The target was the small ribosomal subunit protein bS16 from Poriferisphaera corsica, possibly a single domain of it.

Target sequence: MVRLRLTRMGRTHSPYYRICAMDSRSARDSRAIEYLGQYDPCNKDEEKQINVNVERAQYWISVGAQPSETVASILKKAGVDPTPGKKA

The site centered on strands carrying Y16, R18, I33 to Q38 and I50 to V52, flanked by loops and by helical residues including K48, E55, R56 and K76 to A78. The binder was a 118-residue nanobody, numbered sequentially rather than by an antibody scheme.

Starting binder: QVQLVETGGGLVQAGGSLRLSCATSGFTSSNSFMGWYRQAPGKERELVASINSYGDPYYADSVKGRFTISRDNAKNTISLEMNSLKPDDTAVYYCNINGVGRGAKSNWGQGTQVTVSS

All structures were modeled, and the effects on binding are computed estimates that no experiment has tested. Each trial mutated the incumbent, the best design so far. The first incumbent was the starting binder, which had no reliable placement on the target.

## Trial 1

With S to L at position 50 (CDR2), and N to K at 98 and S to A at 106 (CDR3), the binder was predicted to hold the target less firmly. Neither design docked convincingly, so contacts could not explain the loss. The incumbent stayed.

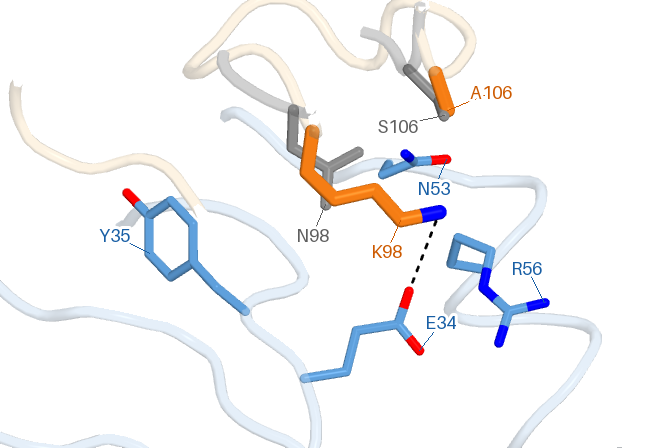
N to K at 98 and S to A at 106 near target E34, Y35, N53 and R56, with old side chains gray (overlaid on the new pose), new ones orange and target residues blue. The close-ups each come from a single predicted structure, whose polar contacts are dashed; the text follows the consensus of the predictions, so the two can differ.

## Trial 2

After G to A at position 101 and G to Q at 103, predicted binding deteriorated. Replacing glycines restricts a loop's backbone, but without a dependable pose that remained a guess about CDR3. Both mutations were dropped.

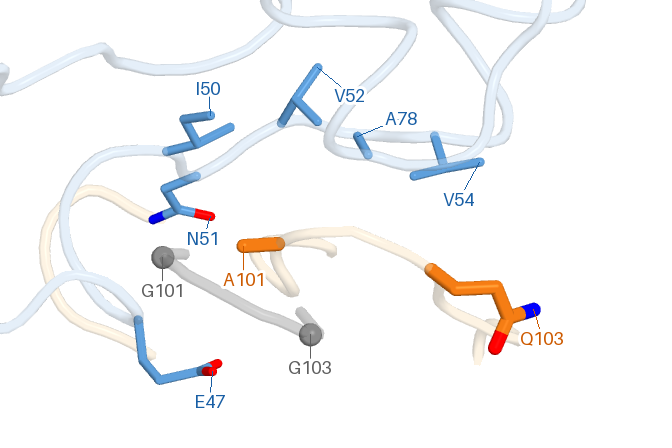
G to A at 101 and G to Q at 103 near target I50, N51, V52 and A78.

## Trial 3

For N to Y at position 98, G to S at 103 and A to P at 104, the predicted outcome was a loss of affinity. This CDR3 variant also lacked a credible pose to interpret and was discarded.

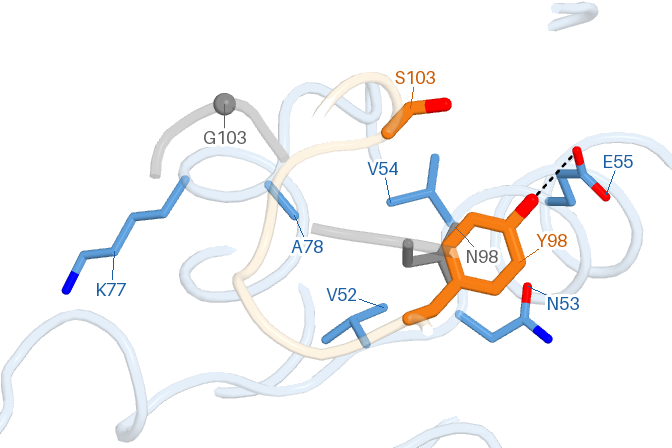
N to Y at 98 and G to S at 103 near target V52, N53, K77 and A78.

## Trial 4

With N to H at position 31 (CDR1) and Y to W at 58 (CDR2), the binder was predicted to hold the target more firmly. A defined pose emerged. Binder H31 lay against target K48, with a backbone hydrogen bond to N51, while binder W58 covered target R18 and A32 to Y35. The broad indole plausibly suited this stretch of strand, though neither mutation was tested alone. This became the incumbent.

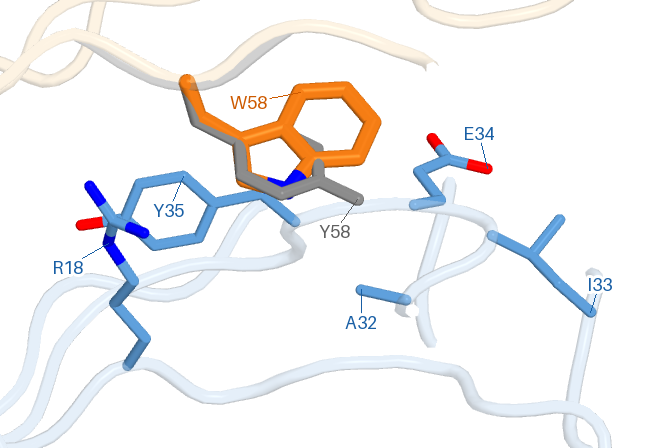
Y to W at 58 beside target R18 and A32 to Y35.

## Trial 5

After N to D at position 52 and K to R at 105, predicted binding remained comparable. Binder N52 had hydrogen-bonded to target Y16, Y35 and Q38. D52 kept the Y16 bond and formed a salt bridge with R18, while binder W58 lost its packing on R18 and E34. Gains and losses may have canceled. Neither residue at 105 touched the target consistently. The incumbent stayed.

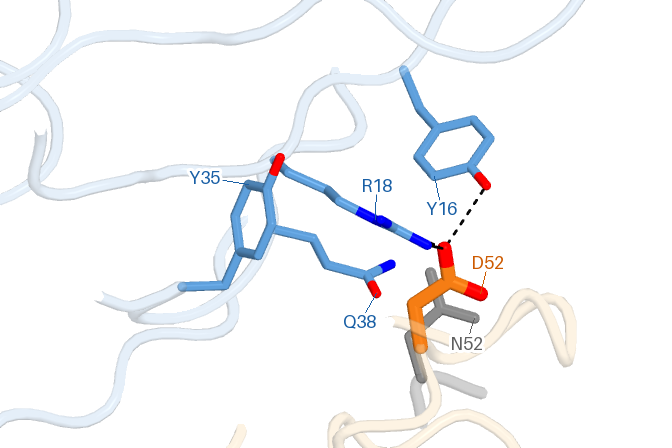
N to D at 52 among target Y16, R18, Y35 and Q38.

## Trial 6

For F to I at position 33 (CDR1) and V to P at 100 (CDR3), the predicted outcome was a gain of affinity. Binder F33 had rested on target Y35, L36 and G37; I33 gave up L36 but reached Q38 and N51. Binder V100 had only grazed target E47 and N51, whereas P100 nestled against K48 and N51.

Backbone hydrogen bonds also appeared from binder N98, G101 and G103 to target N51, I50 and A78, respectively, although CDR2 lost bonds to Y35 and Q38. Proline's rigidity may have helped arrange CDR3. Both mutations were carried forward.

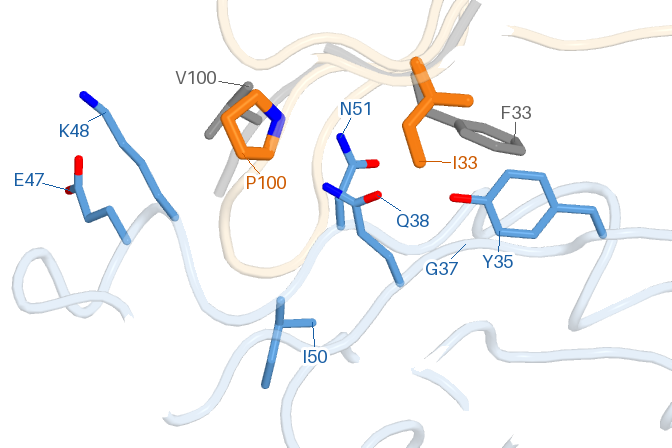
F to I at 33 and V to P at 100 near target Y35, Q38, K48 and N51.

## Trial 7

With D to S at position 56 and R to Q at 102, the binder was predicted to hold the target far less firmly. Binder D56 had hydrogen-bonded to target Y16, and binder R102 had brushed target K77 and A78. The variant had no reliable pose, a larger effect than these modest contacts explained, and was dropped.

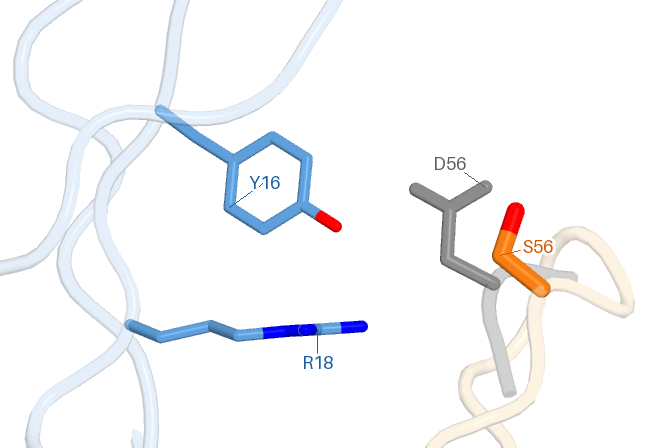
D to S at 56 near target Y16 and R18.

## Trial 8

After Y to N at position 54, D to W at 56 and G to V at 103, predicted binding deteriorated sharply. The variant no longer docked convincingly. Binder Y54 had leaned on target Y16 and hydrogen-bonded to D40, a combination asparagine is probably too short to supply. Valine might also have strained the binder backbone where G103 bonded to target A78, and tryptophan added bulk at 56. The incumbent stayed.

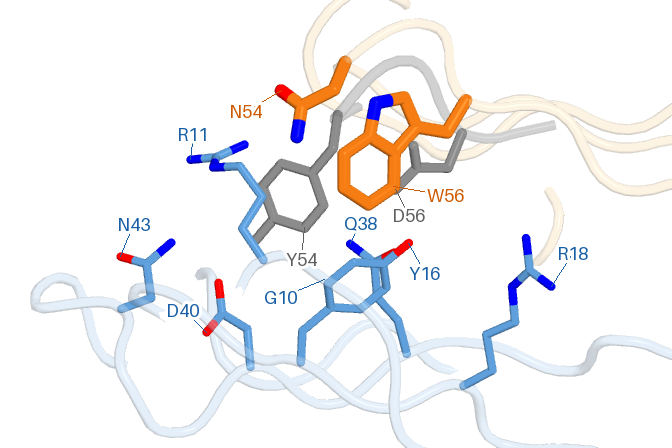
Y to N at 54 and D to W at 56 near target Y16, R18 and D40.

## Trial 9

For G to E at position 101 and S to A at 106, the predicted outcome was a large loss of affinity. No trustworthy pose remained. Binder G101 had shared a backbone hydrogen bond with target I50, while binder S106 only skimmed target N53 and E55. Glutamate may have crowded the close backbone approach, but it was not tested alone. Neither mutation was kept.

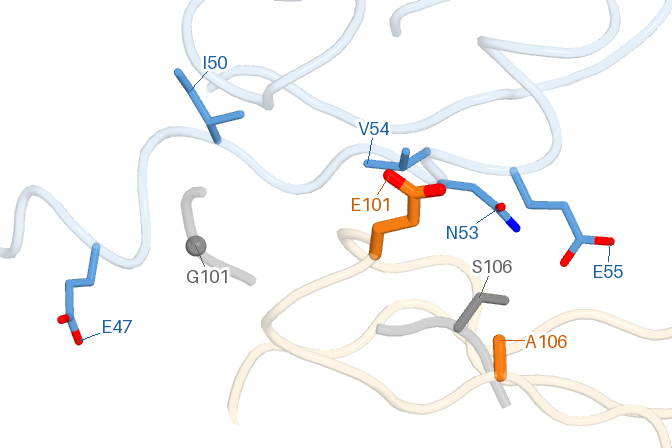
G to E at 101 and S to A at 106 near target E47, I50, N53 and E55.

## Trial 10

With N to M at position 52 and S to R at 106, the binder was predicted to hold the target much less firmly. Its placement became uncertain. Methionine could not reproduce binder N52's hydrogen bonds to target Y16 and Q38, and arginine may have been too bulky near target N53 and E55. The incumbent stayed.

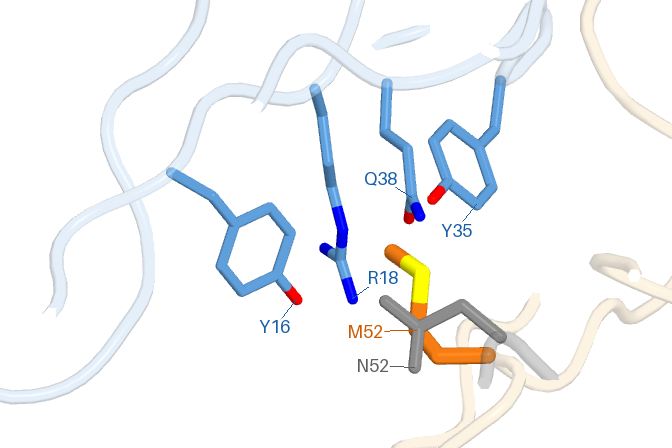
N to M at 52 among target Y16, R18, Y35 and Q38.

## Trial 11

After D to M at position 56 and P to T at 100, predicted binding deteriorated. Binder M56 packed against target Y16 in place of a hydrogen bond. Binder T100 kept proline's contact with target N51 but not K48. The backbone bonds from binder N98 and G101 disappeared, consistent with proline having organized CDR3, and so did a salt bridge between binder D61 and target R31. The variant was discarded.

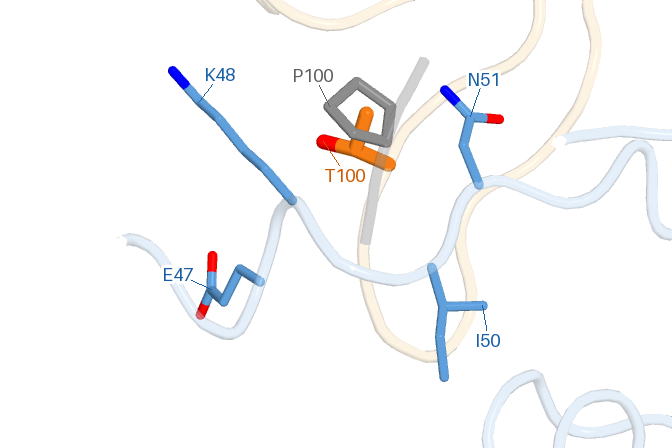
P to T at 100 near target K48, I50 and N51.

## Trial 12

For P to N at position 57 and S to V at 106, the predicted outcome was essentially no change in affinity. Binder V106 sat more fully on target N53 and E55 than serine had. However, binder N57 lacked proline's backbone bond to target R18, and binder G103 lost its bond to target A78. These and other shifts apparently balanced, and the incumbent stayed.

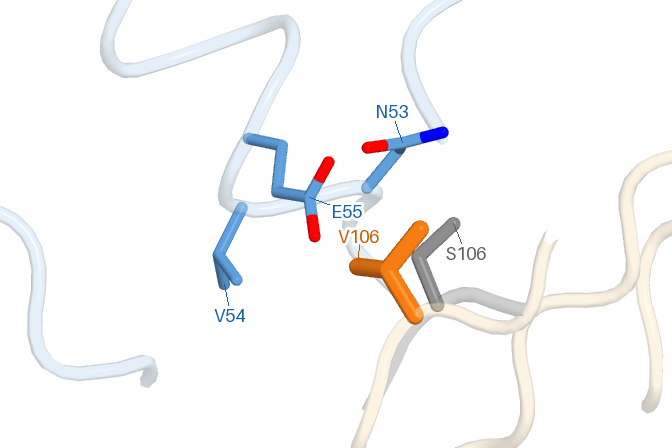
S to V at 106 beside target N53, V54 and E55.

## Trial 13

With H to N at position 31 and W to Y at 58, reversing trial 4, the binder was predicted to hold the target less firmly. Binder N31 made the same contacts as histidine. Binder Y58 retained target R18 and Y35 and hydrogen-bonded to the A32 backbone, but no longer covered I33 and E34. The smaller ring was therefore the likelier cause. The incumbent stayed.

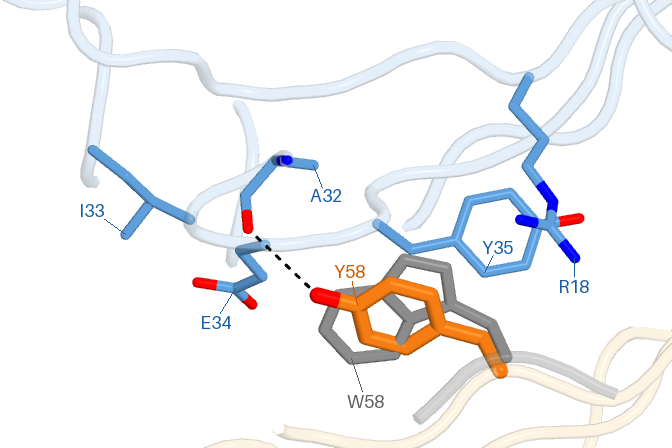
W to Y at 58 beside target R18 and A32 to Y35.

## Trial 14

After Y to I at position 54 and N to V at 96, predicted binding deteriorated. Binder I54 still touched target Y16 but lost tyrosine's hydrogen bond to D40. Binder V96 lost asparagine's bond to target N53. New polar contacts elsewhere, including a salt bridge from binder D56 to target R18, apparently did not compensate. Both mutations were dropped.

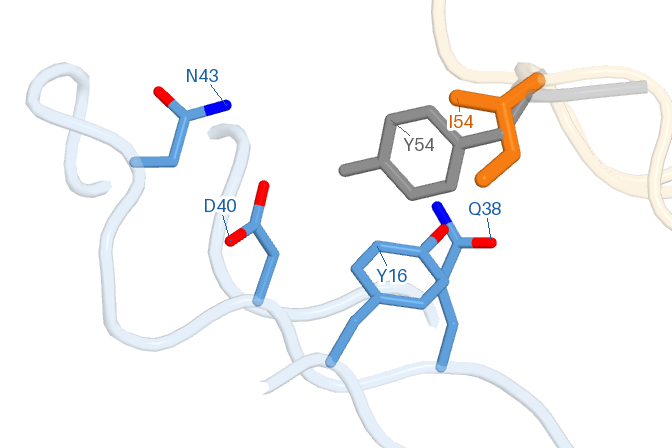
Y to I at 54 near target Y16, Q38 and D40.

## Trial 15

For H to D at position 31, D to E at 56 and N to F at 98, the predicted outcome was a large gain of affinity. Binder D31 preserved histidine's contacts and added a salt bridge to target K48. Binder F98 exchanged asparagine's hydrogen bonds to target N51 and V52 for packing across G37, N51, V52 and N53. Binder E56 lost the bond to target Y16, only grazing it and M9.

Binder S53 and S106 gained hydrogen bonds to target Q38 and E55, respectively, while binder G101 lost its bond to I50. Charge pairing and aromatic coverage probably drove the gain, although tyrosine at 98 had been part of a loss in the undocked background of trial 3. This became the incumbent.

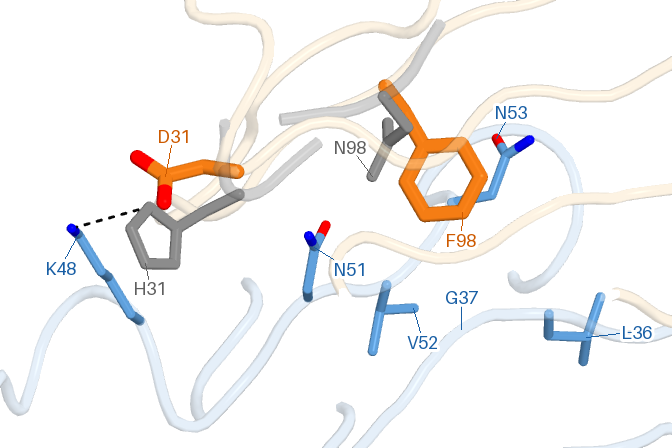
H to D at 31 and N to F at 98 near target G37, K48, N51 and N53.

## Trial 16

After W to Q at position 58 and S to V at 106, the binder was predicted to hold the target far less firmly. Binder Q58 hydrogen-bonded to target R18 and touched Y35, but left A32 to E34 uncovered. Binder V106 could not keep serine's bond to target E55. Valine had been tolerated in trial 12, pointing toward the missing indole, though serine had no such bond to lose then. The incumbent stayed.

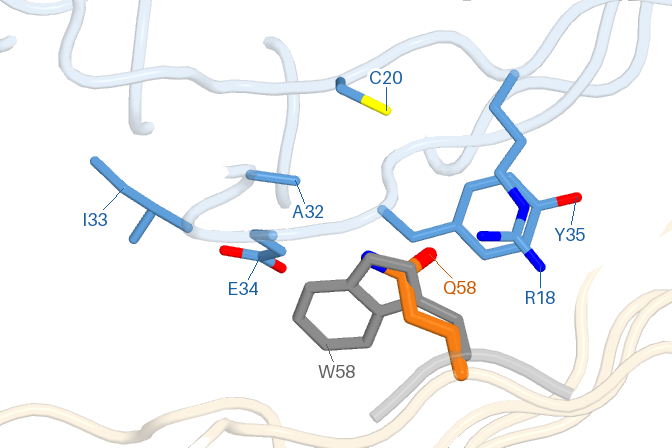
W to Q at 58 beside target R18 and A32 to Y35.

## The resulting design

The best design came from trial 15 and carried D31, I33, E56, W58, F98 and P100. It had a confidently modeled interface and was predicted to bind far better than the start.

Final binder: QVQLVETGGGLVQAGGSLRLSCATSGFTSSDSIMGWYRQAPGKERELVASINSYGEPWYADSVKGRFTISRDNAKNTISLEMNSLKPDDTAVYYCNIFGPGRGAKSNWGQGTQVTVSS

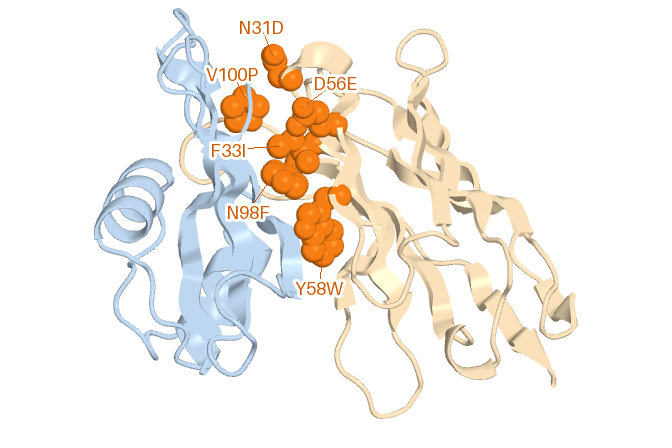
The whole final complex, with the target pale blue, the binder pale orange and side chains that differ from the start as orange spheres.

## What this target wants

The predictions favored nonpolar coverage of the target's strands: a broad aromatic at binder 58 over A32 to Y35, isoleucine at 33 against Y35, Q38 and N51, phenylalanine at 98 over G37 and N51 to N53, and proline at 100 against K48 and N51. The binder's framework added L47 on target E34 and Y35, Y37 on E34 and R56, and W108 on E55 and R56.

Around this core, they favored an acid at binder 31 facing target K48, tyrosine at 54 reaching D40, and small polar side chains at 52 (for Y16 and Q38), 53 (Q38), 96 (N53) and 106 (E55). Binder R102 and G103 bonded to the target backbone at K76 to A78.

The predictions disfavored smaller residues at binder 58, nonpolar replacements at 52, 54 or 96, and loss of P100, G101 or G103. Position 56 fared best with an acid, though contacts did not explain why. Because mutations always came in groups, each single-position preference remains an inference.